The target is the Fe-S cluster assembly iron-binding protein IscA from Acidaminobacter.

Target sequence: MKLILSEEVLSFAASKGEKALTVDLFTAGNSCIPVSEPHVHFGPPKDPVHKYDVLEQDGLKIYIFKGADAKKGEIRIHVKRFLGMKSLEAEGLNML

Starting minibinder sequence: SFFYSLPFRFRQLFYRYPSPEFRRILEERIRRFAREVEAEGGLSDDEIERRFERFKREVAREYRRFRSQ

Every structure described here, and every gain, loss or lack of change, is computed rather than measured.

## Step 1: L6V, F8L and I48A

Three binder residues are made smaller at once. L6, in the N-terminal loop, lies against target F82 and hydrogen-bonds through its backbone to target K80. F8, in helix 1, rests on target F26, E37 and H39, while I48, in helix 3, meets target M85.

The combination is predicted to be deleterious and is discarded. The variant has no reliable placement on the target, and this step alone cannot show which mutation is responsible.

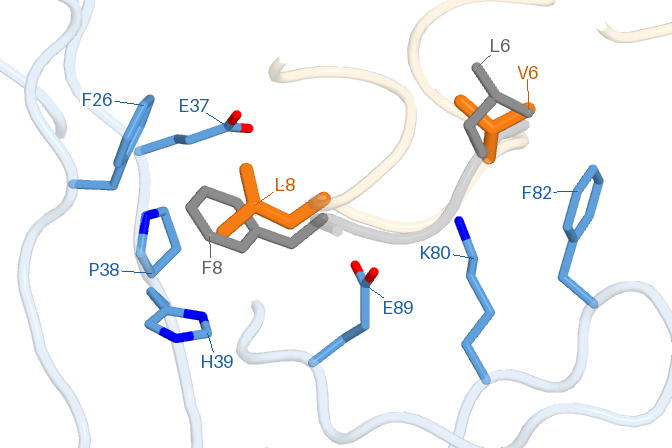
F8L and L6V near target F26, E37, H39, K80 and F82, with old side chains in gray, new ones in orange and target residues in blue. Here and below, any dashes link polar atoms that lie close in one sampled model; some don't hold up in repeat predictions, and the text doesn't count them.

## Step 2: F8L

F8L is now made alone. Besides contacting target F26, E37 and H39, binder F8 forms a backbone hydrogen bond to target E89.

The modelled interface deteriorates, so F8 stays. With leucine, the binding pose is uncertain. Leucine is hydrophobic too, which suggests that this site prefers the broad, flat face of an aromatic ring.

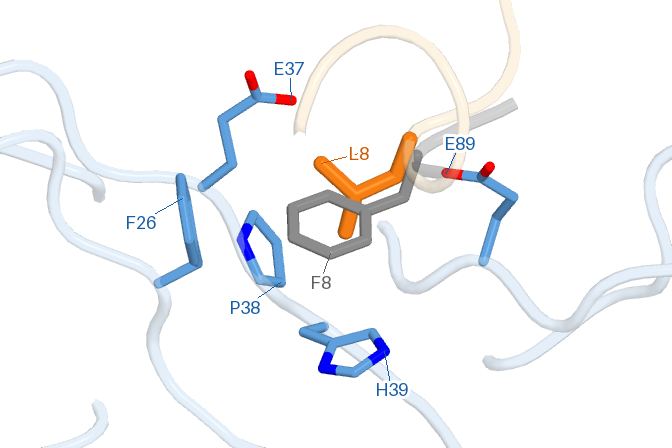
F8L beside target F26, E37, H39 and E89.

## Step 3: F8D

Aspartate replaces the same binder ring, on the patch formed by target F26, E37 and H39.

This mutation is predicted to be strongly deleterious and is dropped. No dependable pose emerges. Aspartate removes the ring and also brings negative charge toward target E37 and E89, which may explain why it fares worse than leucine.

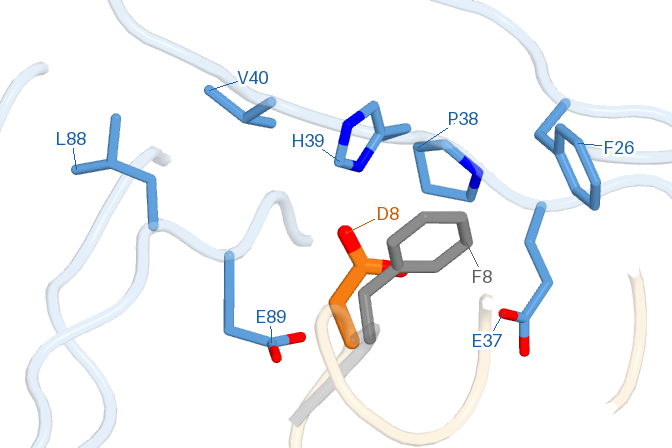
F8D among target F26, E37, H39, L88 and E89.

## Step 4: I48A

Binder I48, which leans on target M85, is shortened to alanine on its own.

The effect is predicted to be neutral, and the parent sequence, meaning the best design so far, keeps isoleucine. Alanine still reaches target M85, so the full bulk of isoleucine appears unnecessary.

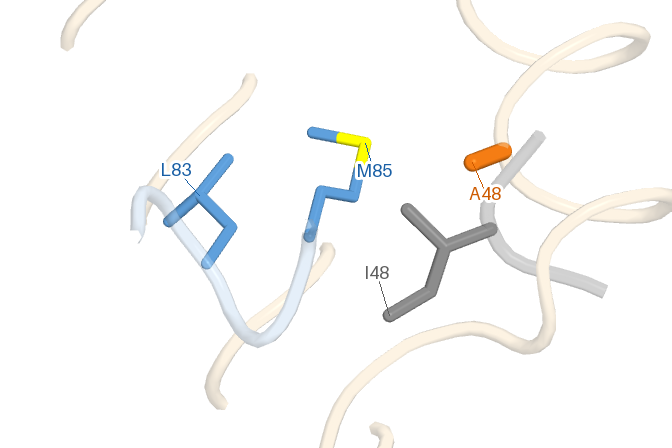
I48A next to target L83 and M85.

## Step 5: A34V

In binder helix 2, A34 sits against L83 in a target loop. Valine enlarges it by two methyl groups.

The modelled interface is about as good as before, and A34 is retained. Valine touches target F82 as well as L83, and the backbone of binder S5 gains a hydrogen bond to target K80. Additional contacts evidently do not guarantee a better design.

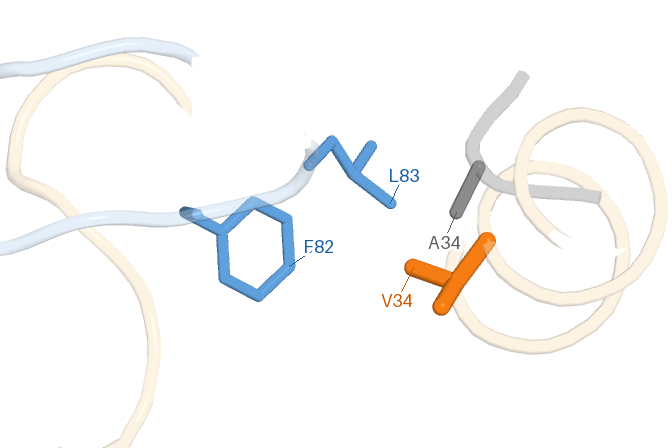
A34V alongside target F82 and L83.

## Step 6: F10E

F10, in binder helix 1, nestles against target F82 and M85. The mutation substitutes a negatively charged glutamate.

F10E is predicted to be deleterious and is set aside. The binder can no longer be positioned with confidence. A carboxylate is costly to withdraw from water, and these nonpolar neighbours probably offer little in return.

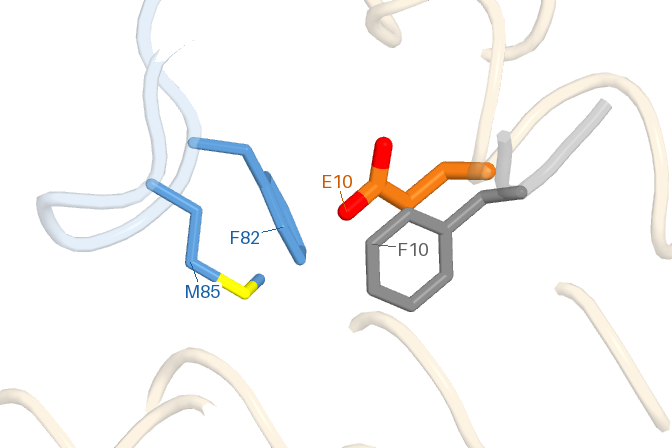
F10E with target F82 and M85.

## Step 7: P7G

Binder P7, just ahead of helix 1, contacts target K80 and F82. It is changed to glycine.

The modelled interface deteriorates, and proline remains. The variant's pose is too uncertain for contacts to be read. Glycine removes the ring's packing surface and frees a backbone that proline restrains; either effect could contribute.

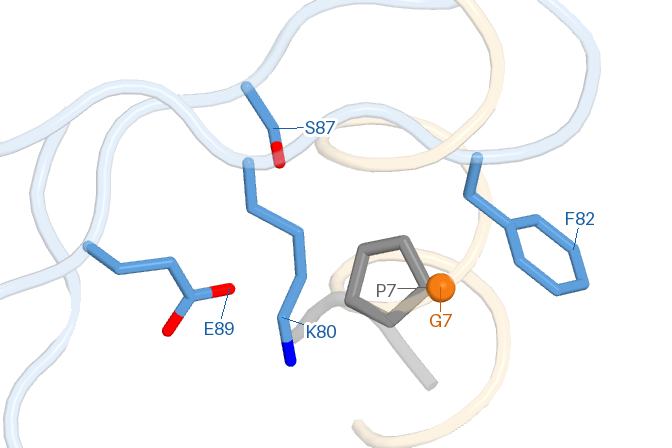
P7G, with the variant overlaid on the parent's pose, near target K80, F82, S87 and E89.

## Step 8: D45E

D45, in binder helix 3, only grazes target G84. Glutamate preserves its charge and adds a methylene group.

The mutation is predicted to be beneficial, and E45 enters the parent sequence. The new side chain brushes target G84, M85 and K86. Longer reach may help, although such faint contacts do not fully explain the gain.

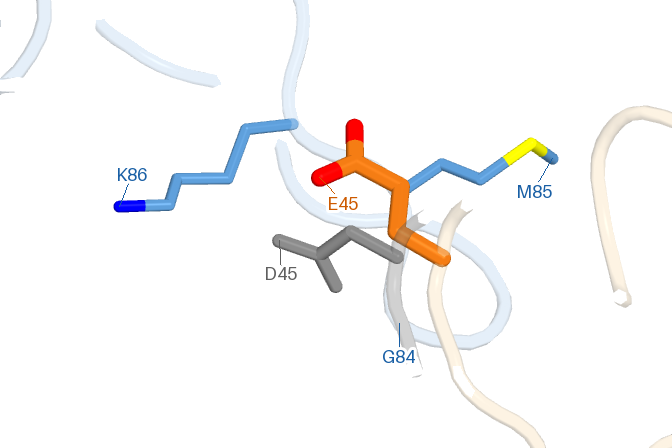
D45E beside target G84, M85 and K86.

## Step 9: L6A

Alanine replaces binder L6, which lies on target F82 and makes a backbone hydrogen bond to target K80.

Here the modelled interface deteriorates sharply, so leucine is kept. No trustworthy pose is found. Alanine has the same backbone groups, which points to the lost side chain: its packing on target F82 may hold the loop in place for hydrogen bonding.

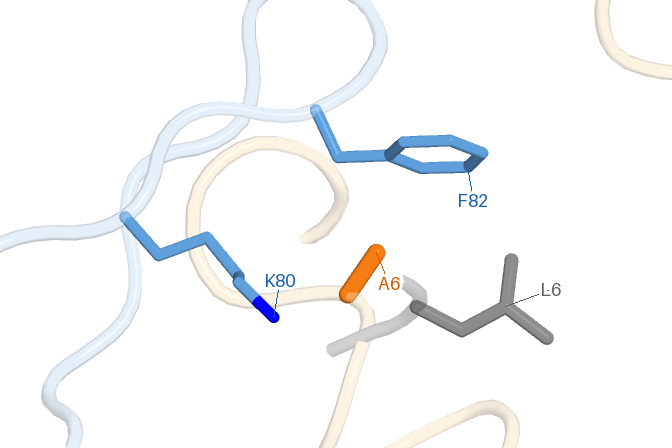
L6A, with the variant superimposed on the parent's pose, near target K80 and F82.

## Step 10: Y4W, S5E and L6Q

Three adjacent residues in the binder's loop change together. Y4 and L6 hydrogen-bond to target K80 through their backbones, S5 skims that lysine, and L6 also contacts target F82.

Together the mutations are predicted to be strongly deleterious, and none is carried forward. The bound arrangement is left unresolved. Losing leucine would fit step 9, but the effect of L6Q cannot be separated from those of Y4W and S5E.

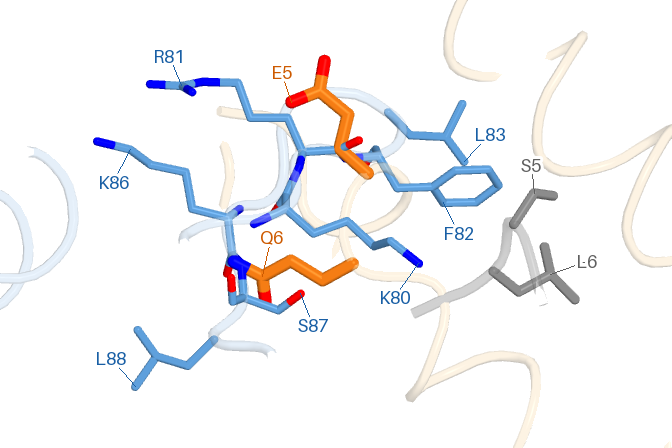
L6Q and S5E, with the variant placed in the parent's pose, near target K80, R81, F82 and L83.

## Step 11: I48V

Binder I48, in contact with target M85, becomes valine, which is also β-branched but has one carbon fewer.

The modelled interface improves, and V48 joins the parent sequence. Valine maintains the contact, while binder E45 now settles against target M85 and hydrogen-bonds to the backbone of target K86. A modest trim may let helix 3 seat better. The neutral I48A removes more and was tested alongside D45, so smaller need not mean better.

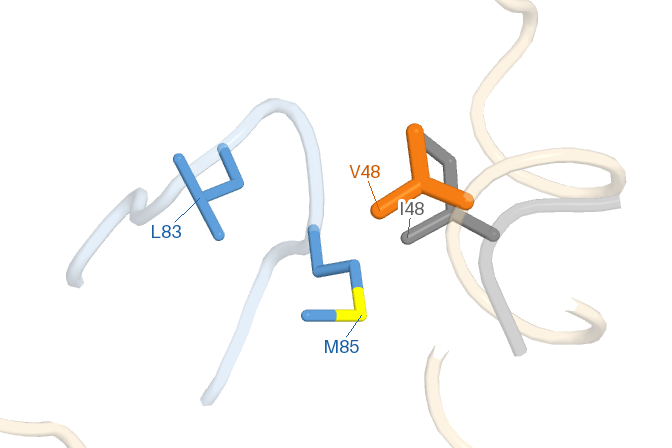
I48V close to target L83 and M85.

## Step 12: R16V

R16, in binder helix 1, has no persistent contact with the target. Valine removes its charge and much of its length.

This change is predicted to be neutral and is not adopted. Valine does not engage the target either, consistent with a position outside the interface.

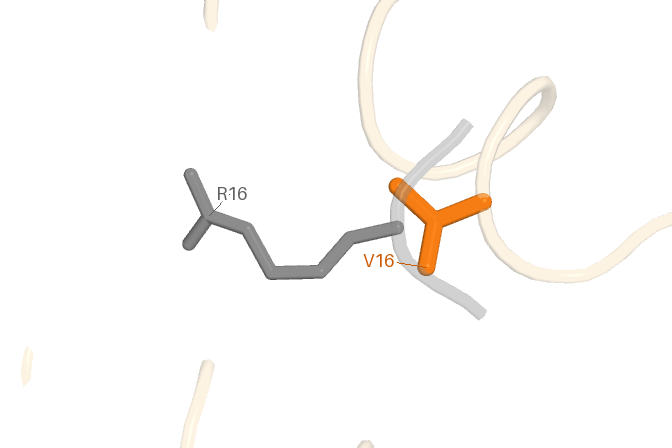
R16V, with no target residue near enough to draw.

## Step 13: F14R

F14, also in binder helix 1, likewise lacks a lasting target contact. It is replaced by arginine.

The modelled interface deteriorates severely, and F14 is retained. The variant has no credible pose, and the parent's target contacts do not explain the loss. The ring may support the binder's own fold, a role that a charged side chain would fill poorly.

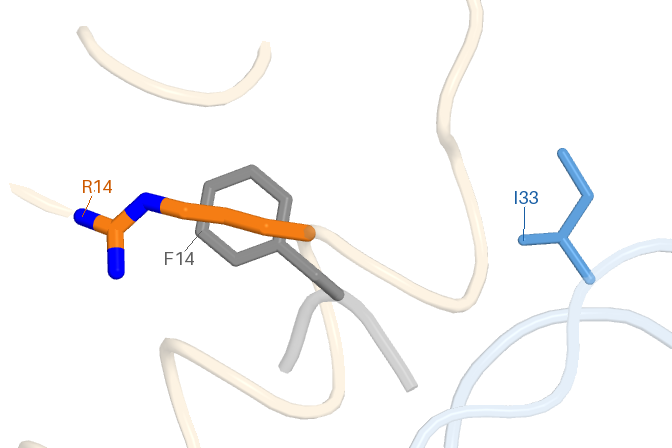
F14R with target I33.

## Step 14: R65E

The charge is reversed at R65, a residue late in binder helix 3 with no regular partner on the target.

The reversal is predicted to be neutral, leaving the parent sequence unchanged. Glutamate finds no target partner either, so the sign of the charge here seems to matter little.

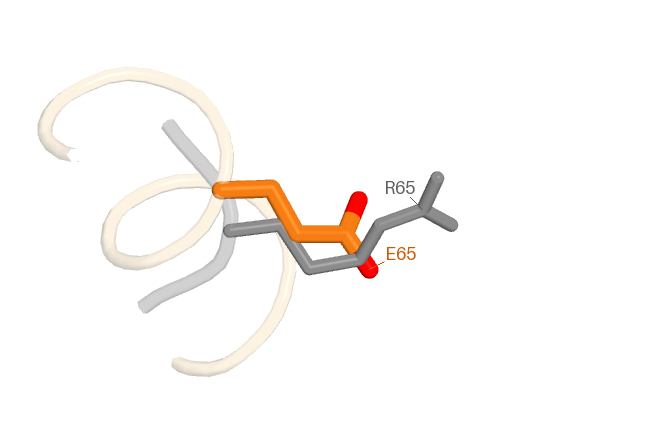
R65E, with no target residue within drawing range.

## Step 15: F2W, Q12K and R67L

Binder F2, in the N-terminal loop, and R67, in helix 3, make no sustained target contact. Q12, in helix 1, touches target F26 only lightly in the parent sequence. They become tryptophan, leucine and lysine, respectively.

The set is predicted to be beneficial, and all three mutations are carried forward. K12 lies against target F26, and binder F52 gains contact with target M85, while W2 and L67 stay unengaged. Lysine's hydrocarbon stem may suit the aromatic ring, but no mutation is tested alone, so the credit belongs to the group.

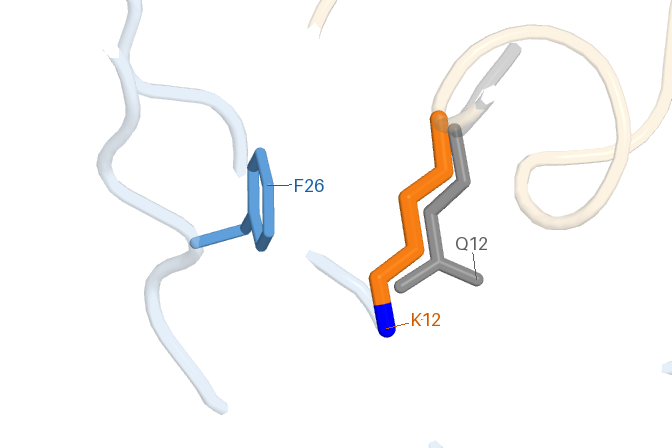
Q12K next to target F26.

## Step 16: F10I

Isoleucine, hydrophobic and branched, replaces binder F10, whose ring spans target F82 and M85.

The mutation is predicted to be deleterious, so F10 stays. Isoleucine holds on to target F82 but misses M85, and the backbone hydrogen bond from binder S5 to target K80 is lost. Taken with F10E, this suggests that the position needs both nonpolar character and the ring's reach.

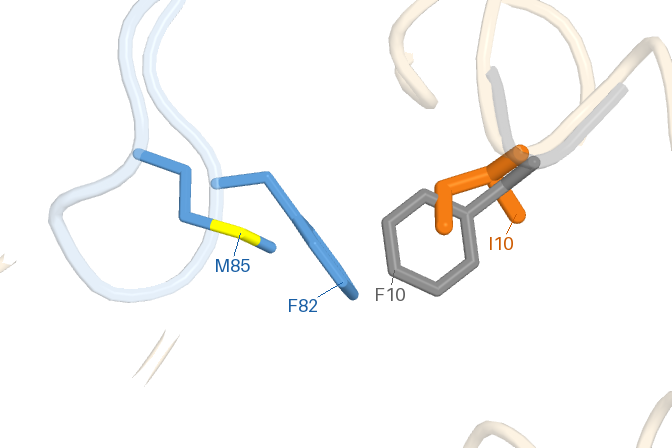
F10I beside target F82 and M85.

## The resulting design

The best design is the one from step 15, carrying F2W, Q12K, D45E, I48V and R67L. Its interface is modelled with confidence and is predicted to be far better than that of the start.

Final sequence: SWFYSLPFRFRKLFYRYPSPEFRRILEERIRRFAREVEAEGGLSEDEVERRFERFKREVAREYRRFLSQ

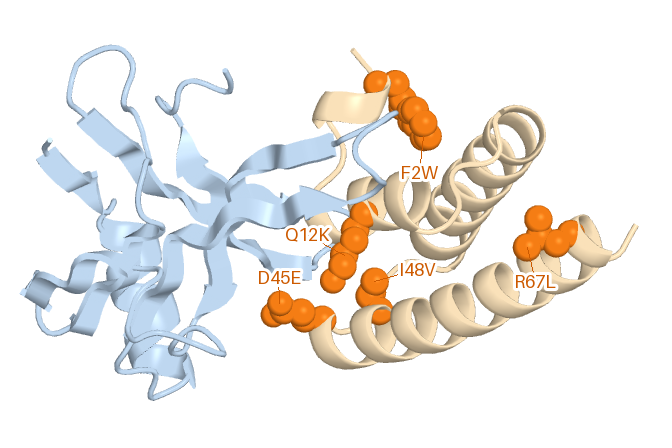
The whole final complex, with the target in pale blue, the binder in pale orange and side chains that differ from the start as orange spheres.

## What this target wants from a binder

The predictions favor a binder loop whose backbone, at positions 4 to 6, hydrogen-bonds to target K80, with L6 and P7 against target F82. In helix 1 they favor phenylalanine at position 8, facing target F26, E37 and H39, and at position 10, spanning target F82 and M85. Binder K12 and Y15 also cover target F26, Y15 hydrogen-bonds to target E37, and binder R11 forms salt bridges with target E37 and E89, although R11 and Y15 are untested by mutation.

Around the target's loop, the modelled binder meets target L83 with F33, A34, V37 and E38, and surrounds target M85 with R9, F10, E45, V48, E49 and F52. The preferred pairing there is a compact valine at position 48 and a glutamate at position 45, long enough to reach the backbone of target K86.

The predictions argue against acidic or aliphatic replacements for the rings at binder positions 8 and 10, alanine at 6 and glycine at 7. They also disfavor arginine at 14, a reminder that a residue without a stable target contact is not necessarily free to change.